The surface this binder covers is a patch of helices and loops, with exposed aromatic and aliphatic side chains and a scattering of charged ones, mostly positive. It belongs to a reverse transcriptase zinc-binding domain-containing protein from the sunflower, Helianthus annuus, and the sequence here may be a single domain of it.

The target: MADRCSWKDMEGNLCHFRSWDVWNTLRHRDDRVAWVDSIWFSQCIPRHSFHMWLVMTNKLKTQDRMAAWEAGSTTNLILMCCPLCYHDRDSRDHLFFQCSYATKVWEAVRKRVNMESVNNTWSSVMQWMIQNANSRTLDRIVGKILIAATSYYVWQERNNRLFSSVQRSPEMLSHVIISTVRLKIMGFKLRNDRKHRDLLETWQISVKSLDCDPG

The starting design, a 67-residue minibinder that meets the target with two helices: MSPEEERAIARMQELLDEYEVAAERNGSPEANPEVVALAKRFFLSSDPDEKREIDDRIFALINRLRQ

Backbone model:
């Protein structure tokens, strides 16, 4: 039975709304709530979910959004180009994941989950996140974790190149992302069933450390 | 975005960074469901008193991990 307080189901008529957002709930808040749930779920990596919130609300300080009038002379030259690829503008929609650097990272990491229908545009990624916001399927949960991690580390690398001399190749960044997500998966309380074994194999996690109880 | 909102965002980022460090040191790879729920409420809330309460609760959880 649908939750009586759920505003995603507007046919209930007996939703308990606080007075603060009746208009927003009726118009566009349903989409906003759905994507919030895709970011803030119990298995998320909170730091990456916070970053995803900034991406989805377009609150990252990409160079196309920073006033050109704020940047110094050297920063002004960098503002005209994405610091990852140097071919296009530094913008949210470019960074996630149409940039040639970001595309390589995205293609490498998405192989670890079934997201072949998700292309390298932010809109495609966001649509997938919303479609799977409340999914309890392990593959979908890992996919949400992977997307958040990928966006976090692409942003971190972009910042490193603007404010530091250290650079990582797309291959190196992909390994960092995969390692981070692998460590998160290792912390799951996994059952010894076929779907969980398939996930562990895909992520190259030894089942022996989980199943081996020589007692 | 108001300066107050910017400060709140910066504070929550700091808390979540501290949480991640404490959780890693504690050997707790599983996300704390309470921290996740609190962070979600923080971003949905427009009440400064509720945001301050959430801040205090997350800080308390971080301190438990540091024991």
């Amino acid at each position: 039975m649908a939750d009586r307080c759920s505003w995603k189901d507007m046919e209930g008529n007996l939703c308990h709304f606080r007075s603060w957002d009746v208009w927003n709930t009726l118009r566009h808040r349903d989409d906003r709530v759905a994507w919030v749930d895709s970011i803030w779920f119990s298995q998320c990596i909170p730091r990456h979910s916070f970053h995803m919130w900034l991406v989805m609300t377009n609150k990252l300080k990409t160079q196309d959004r920073m006033a050109a009038w704020e940047a110094g002379s050297t920063t002004n030259l960098i503002l005209m180009c994405c610091p990852l690829c140097y071919h296009d503008r530094d913008s949210r929609d470019h960074l996630f994941f149409q940039c040639s650097y970001a595309t390589k990272v995205w293609e490498a990491v998405r192989k670890r989950v079934n997201m072949e229908s998700v292309n390298n545009t932010w809109s495609s990624v966001m649509q997938w996140m919303i479609q799977n916001a409340n999914s309890r399927t392990l593959d979908r949960i890992v996919g949400k974790i992977l997307i958040a991690a990928t966006s976090y580390y692409v942003w971190q690398e972009r910042n490193n190149r603007l404010f530091s001399s250290v650079q990582r190749s797309p291959e190196m960044l992909s390994h960092v992302i995969i390692s981070t997500v692998r460590l998160k998966i290792m912390g799951f309380k996994l059952r010894n069933d076929r779907k969980h074994r398939d996930l562990l194999e895909t992520w190259q996690i030894s089942v022996k450390s989980l199943d081996c109880d020589p007692g | 975005m108001s300066p107050e909102e910017e400060r709140a965002i910066a504070r929550m980022q700091e808390l979540l960074d501290e949480y991640e460090v404490a959780a890693e040191r504690n050997g707790s790879p599983e996300a704390n469901p309470e921290v996740v729920a609190l962070a979600k409420r923080f971003f949905l809330s427009s009440d400064p008193d509720e945001k301050r309460e959430i801040d205090d609760r997350i800080f308390a959880l971080i301190n438990r991990l540091r024991q």

All structures here are modeled, and every effect on binding is an estimate that no experiment has tested. Each variant adds a mutation to the baseline, meaning the best design so far, and is compared with it.

Does D17K make this binder stickier to the target? No, it is predicted to be about equally sticky. Asp17, on the binder's first helix, only grazes the target's Arg47, and lysine finds no lasting partner. Reversing a charge beside an arginine could be costly, but in this pose there is probably little attraction to lose. The binder shifts, and the starting design remains the baseline.

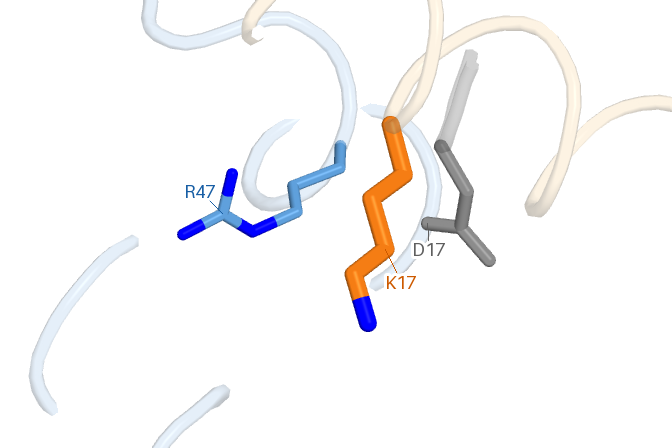
D17K beside the target's Arg47, with the old side chain in gray, the new one in orange and the target's residue in blue. Each close-up shows one of several predicted models, with close polar atoms joined by dashes; the text counts only contacts that most of the models share.

Is the M1E variant a weaker or stronger partner for the target? Apparently neither, in the model. The binder's Met1, in the loop that opens the chain, rests against the target's Lys59. Glutamate could in principle pair with that lysine, yet it forms no persistent contact. A chain end may be too mobile for either side chain to matter, and we keep methionine.

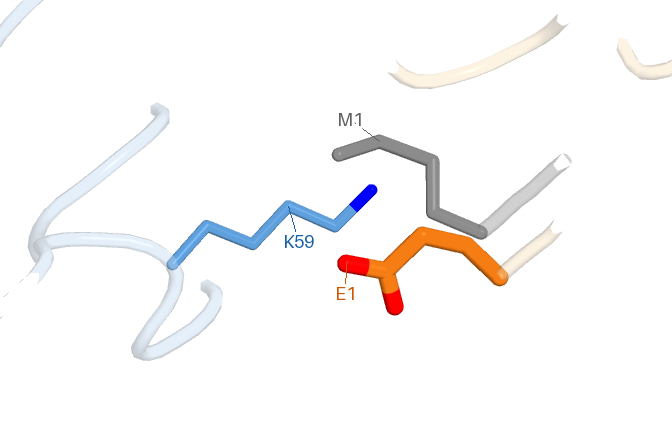
M1E and the target's Lys59.

Can you tell me whether Q13R improves or worsens binding? Neither; the prediction looks neutral. Gln13, on the binder's first helix, lies against the target's Phe50, and arginine does the same despite a shift in pose. Both have methylene groups that can cover an aromatic ring, which may matter more here than their different tips. Glutamine stays.

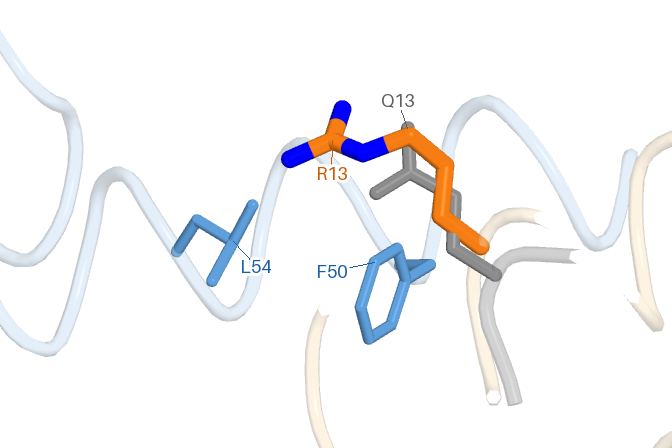
Q13R with the target's Phe50 and Leu54.

I'm curious whether you think E30D leaves the target bound more firmly than the baseline does. No, just as firmly, by the computed estimate. Glu30, early in the binder's second helix, brushes the target's Lys184 and Gly187. The pose shifts, and the shorter aspartate skims those residues and the target's Phe188. Exchanging one loosely engaged acid for another seems to accomplish little, so the baseline stands.

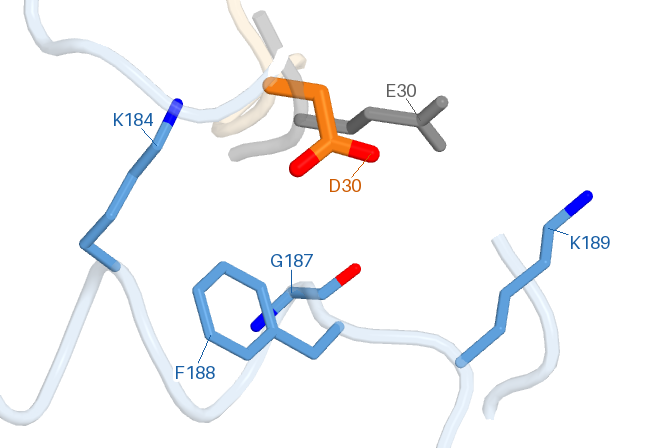
E30D near the target's Lys184, Gly187, Phe188 and Lys189.

Relative to the baseline, would V36A be expected to raise or lower binding? Raise it, and the predicted gain is large. The binder's Val36, on the second helix, presses against the target's Trp40 and Cys44. Alanine only just reaches those residues and the target's Pro46, and the binder settles into a different pose.

How can less contact help? Valine branches close to the backbone and has few ways to move aside, so it may prop the two surfaces apart. Alanine also favors a helix more than valine does. Both explanations are inferences, but notice that a side chain can touch the target without helping. V36A enters the baseline.

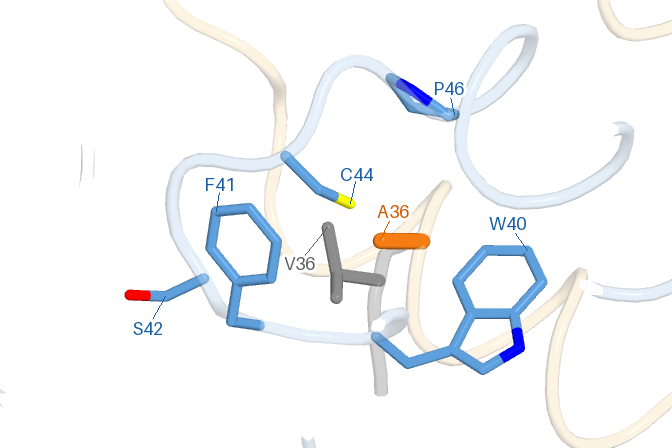
V36A with the target's Trp40, Phe41, Ser42, Cys44 and Pro46.

Would the E5N variant bind the target more weakly than the baseline, or more strongly? Far more weakly, the model predicts. Glu5, on the binder's first helix, forms a salt bridge with the target's Lys59. With the shorter, uncharged asparagine, the binder cannot be placed reliably, so we have no new contacts to inspect. The charge pair plausibly anchors this end of the helix, and we keep it.

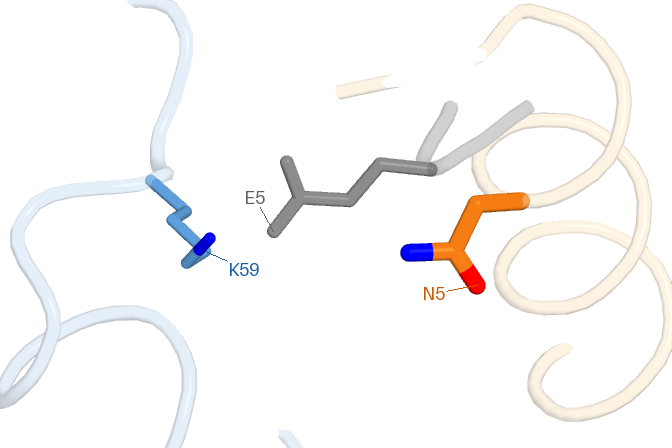
E5N laid onto the earlier design's pose, beside the target's Lys59.

Does D17E make the binder stickier? No, it is predicted to be less sticky. In the present baseline, the binder's Asp17 forms a salt bridge with the target's Arg47. Glutamate, longer by a methylene, instead makes a hydrogen bond to the target's Tyr152, while the binder's Glu20 takes over the pairing with Arg47. The rearranged contacts look reasonable and do not clearly explain the loss. Aspartate stays.

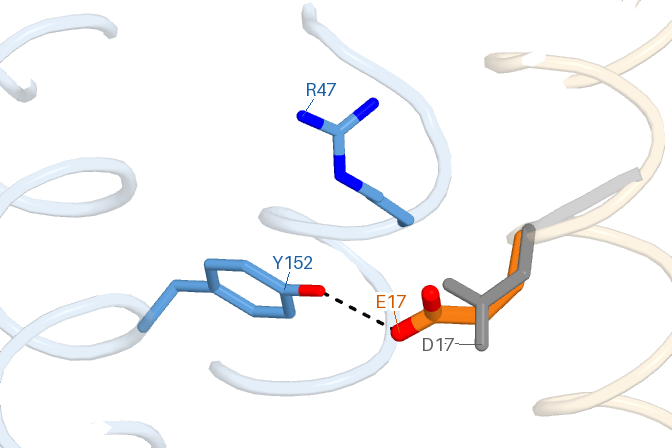
D17E with the target's Arg47 and Tyr152.

Is the F43S variant a weaker or stronger partner? Much stronger, it appears from the model. Phe43, on the binder's second helix, lies against the target's Phe50 and Trp53. Serine keeps the contact with Trp53 and makes a hydrogen bond to the target's Trp40, while the binder's neighboring Phe42 now meets Phe50.

You might expect a ring to suit such aromatic surroundings. A likely reading is that the site is crowded, and a small hydroxyl fits better while the adjacent ring takes over some of the packing. We cannot separate the benefit of smaller size from that of the hydrogen bond. The baseline becomes V36A+F43S.

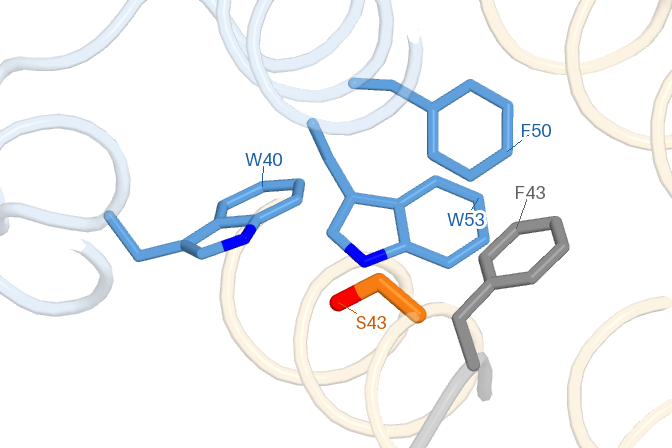
F43S among the target's Trp40, Phe50 and Trp53.

Can you tell me whether A39I improves or worsens binding? It worsens predicted binding. Ala39, on the binder's second helix, sits against the target's Trp40. Isoleucine reaches the target's Phe50 as well, but the pose shifts. Although the binder's Phe42 gains the target's Trp53, its Ile9 leaves Phe50, and its Leu16 and Val35 come away from the target's Pro46. Extra bulk seems to buy local contact at the expense of the fit along both helices. We keep alanine.

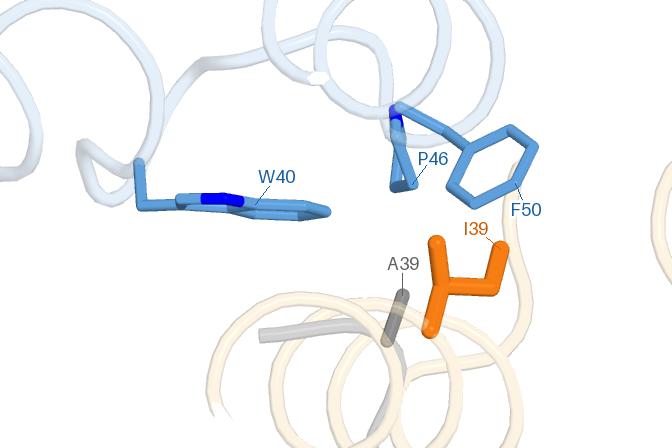
A39I with the target's Trp40, Pro46 and Phe50.

I would welcome your view: does Q13M leave the target bound more firmly than the baseline does? No, just as firmly, as modeled. The binder's Gln13 now touches the target's Arg47, Phe50 and Leu54, and methionine retains only the hydrophobic partners. Meanwhile Phe50 gains contact with the binder's Ser43 and loses it with Ile9. These exchanges may cancel and, as with arginine, another long side chain serves about equally. The baseline is unchanged.

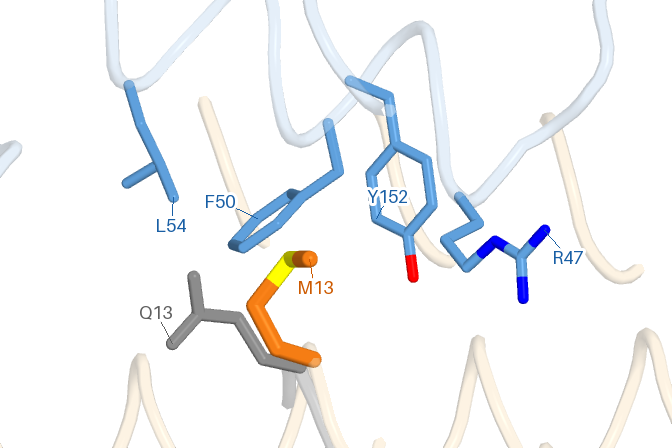
Q13M near the target's Arg47, Phe50, Leu54 and Tyr152.

Relative to the baseline, would D17A be expected to raise or lower binding? Neither; predicted binding stays about the same. The binder's Asp17 gives up its salt bridge to the target's Arg47, alanine scarcely reaches the arginine, and the pose shifts. This bridge apparently contributes little overall, perhaps because water competes for both charges. Its loss alone is therefore unlikely to explain D17E. We continue with aspartate.

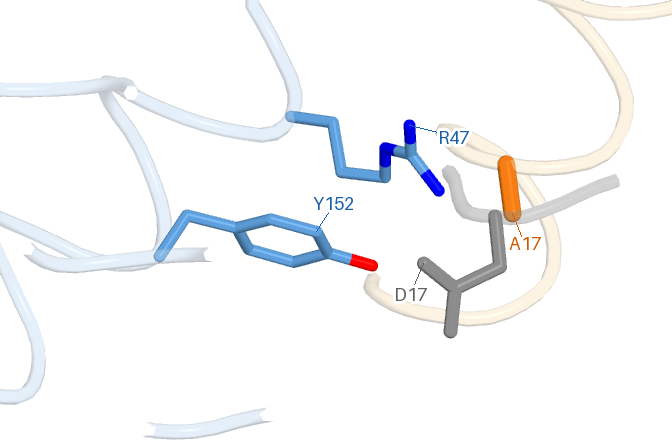
D17A with the target's Arg47 and Tyr152.

Would the P33A variant bind more weakly than the baseline, or more strongly? More strongly, according to the prediction. Pro33, on the binder's second helix, has no consistent contact with the target, whereas alanine nestles against the target's loop residue Ser42. The binder's Asn32 gains a hydrogen bond to the backbone of that serine, and its Tyr19 and Glu20 meet the target's Pro46 and Ile45, respectively.

Proline restricts the backbone and lacks the amide hydrogen used in helical hydrogen bonds. Replacing it may let this stretch fit more closely along the target's loop. We carry V36A+F43S+P33A forward.

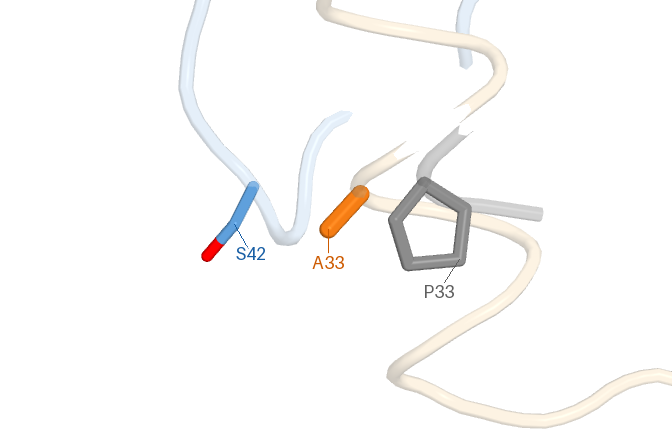
P33A beside the target's Ser42.

Does A39R make the binder stickier? No, far less sticky, in the prediction. The binder's Ala39 tucks a methyl group against the target's Trp40, and with arginine the model finds no trustworthy arrangement of the complex. Taken with the isoleucine result, this suggests a shortage of room, possibly compounded by the cost of burying a charge. Alanine stays.

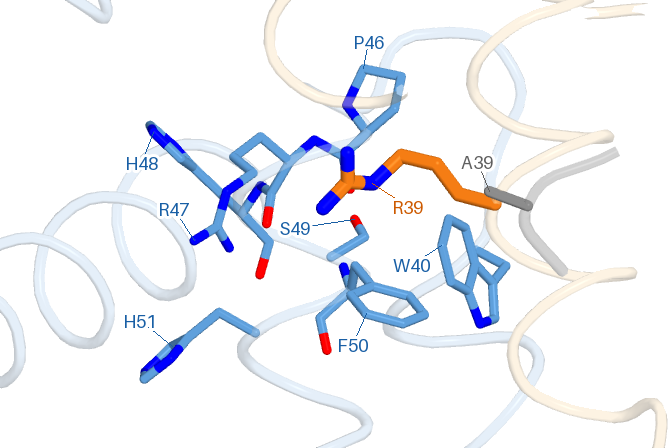
A39R laid onto the earlier design's pose, with the target's Trp40 and Pro46 through His51.

Is the E20K variant a weaker or stronger partner? Apparently neither, by the computed estimate. Glu20, on the binder's first helix, leans on the target's Ile45 and Arg47. Lysine makes hydrogen bonds to the target's His48 and Tyr153 instead. A flexible side chain with alternative partners nearby can perhaps absorb even a charge reversal. We retain glutamate.

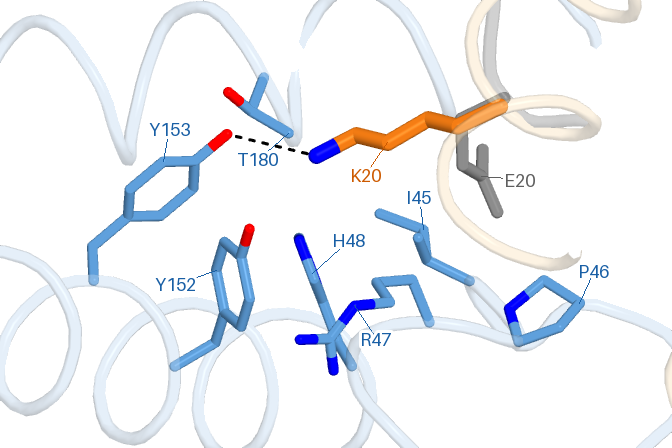
E20K among target residues including Ile45, Arg47, His48 and Tyr153.

Can you tell me whether E6Q improves or worsens binding? Neither; it looks neutral in the model. Glu6, on the binder's first helix, has a salt bridge to the target's Lys61. Glutamine turns this into a hydrogen bond, and the binder's Gln13 loses touch with the target's Arg47. Unlike E5N next door, this mutation removes charge while preserving length, which may be why it is tolerated. The baseline holds.

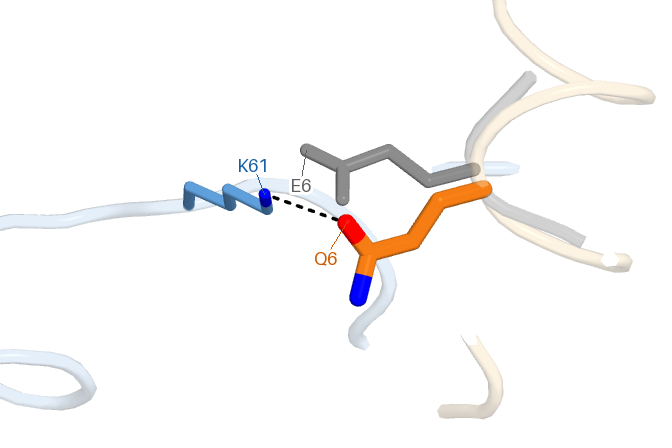
E6Q and the target's Lys61.

I'm curious what you make of L44V: does it leave the target bound more firmly? No, about as firmly, the model suggests. The binder's Leu44, on the second helix, rests on the target's Val36, which the shorter valine hardly reaches. The binder's Glu20 also parts from the target's Ile45. Neither contact seems to bear much weight, and leucine remains.

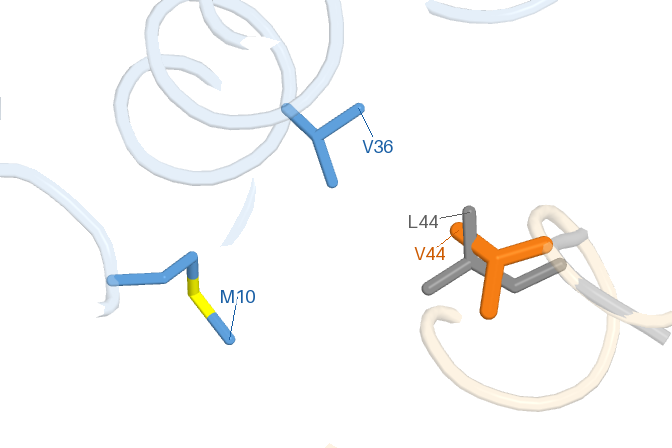
L44V with the target's Met10 and Val36.

Relative to the baseline, would A39G be expected to raise or lower binding? Neither; it is expected to leave binding about unchanged. Without the methyl group of Ala39, this binder position only grazes the target's Trp40. The binder's Lys40 picks up the target's Val36, while its Glu20 loses the target's Ile45. Set beside isoleucine and arginine, glycine suggests that staying small matters more here than the methyl contact. We keep alanine.

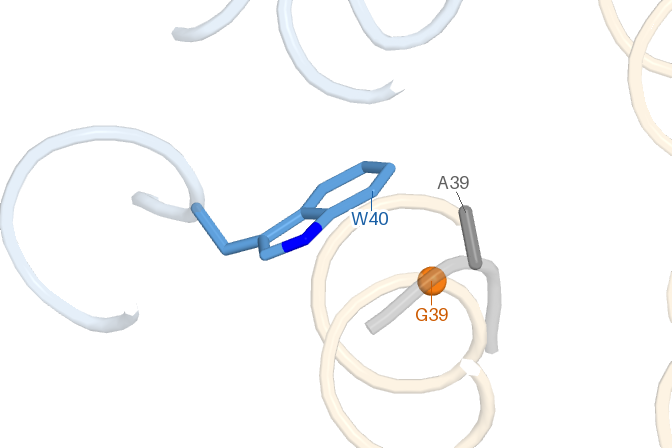
A39G beside the target's Trp40.

Would the F42Y variant bind more weakly than the baseline, or more strongly? Probably neither; the predictions are roughly equal. Phe42, on the binder's second helix, lies against the target's Phe50, and tyrosine preserves that contact, though the binder's Glu20 slips off the target's Ile45. The ring presumably does the work, with no evident benefit from the hydroxyl. Phenylalanine stays.

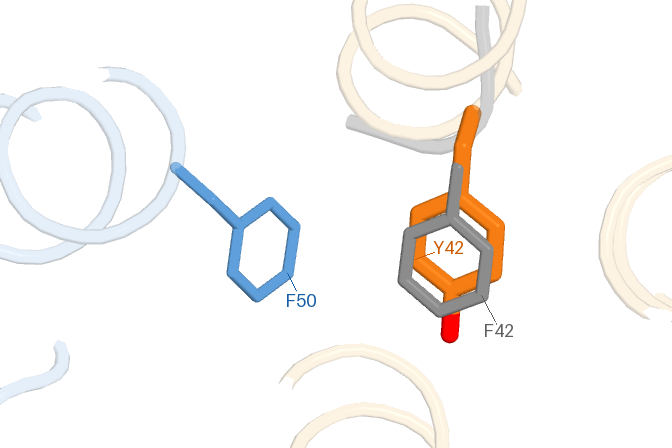
F42Y with the target's Phe50.

The best design overall is therefore V36A+F43S+P33A, which is predicted to bind far better than the start and has a confidently modeled interface.

Its sequence: MSPEEERAIARMQELLDEYEVAAERNGSPEANAEVAALAKRFSLSSDPDEKREIDDRIFALINRLRQ

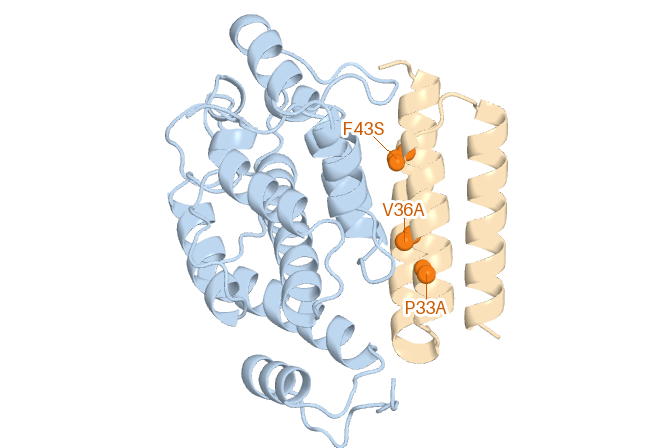
The whole final complex, with the target in pale blue, the binder in pale orange and the side chains that differ from the start as orange spheres.

So what does this target want from a binder? The predictions favor a first helix that covers the target's Pro46, Phe50 and Leu54 with substantial side chains, here Ile9, Met12, Gln13, Leu16 and Tyr19, although of these only position 13 is varied. They also favor glutamate at binder position 5, paired with the target's Lys59. The charges at binder positions 6, 17 and 20 look more negotiable.

On the binder's second helix, the predictions favor small residues facing the target's loop from Trp40 to Cys44: alanine at 33 and 36, alanine or glycine at 39, and serine at 43. Around them, the binder's Asn32 makes hydrogen bonds to that loop's backbone, its Lys40 pairs with the target's Asp37, and an aromatic ring at binder position 42 covers the target's Phe50. The choices to avoid in the binder, on this modeled evidence, are asparagine at 5, glutamate at 17, proline at 33 and bulky side chains at 36, 39 and 43, where the target seems to leave little room.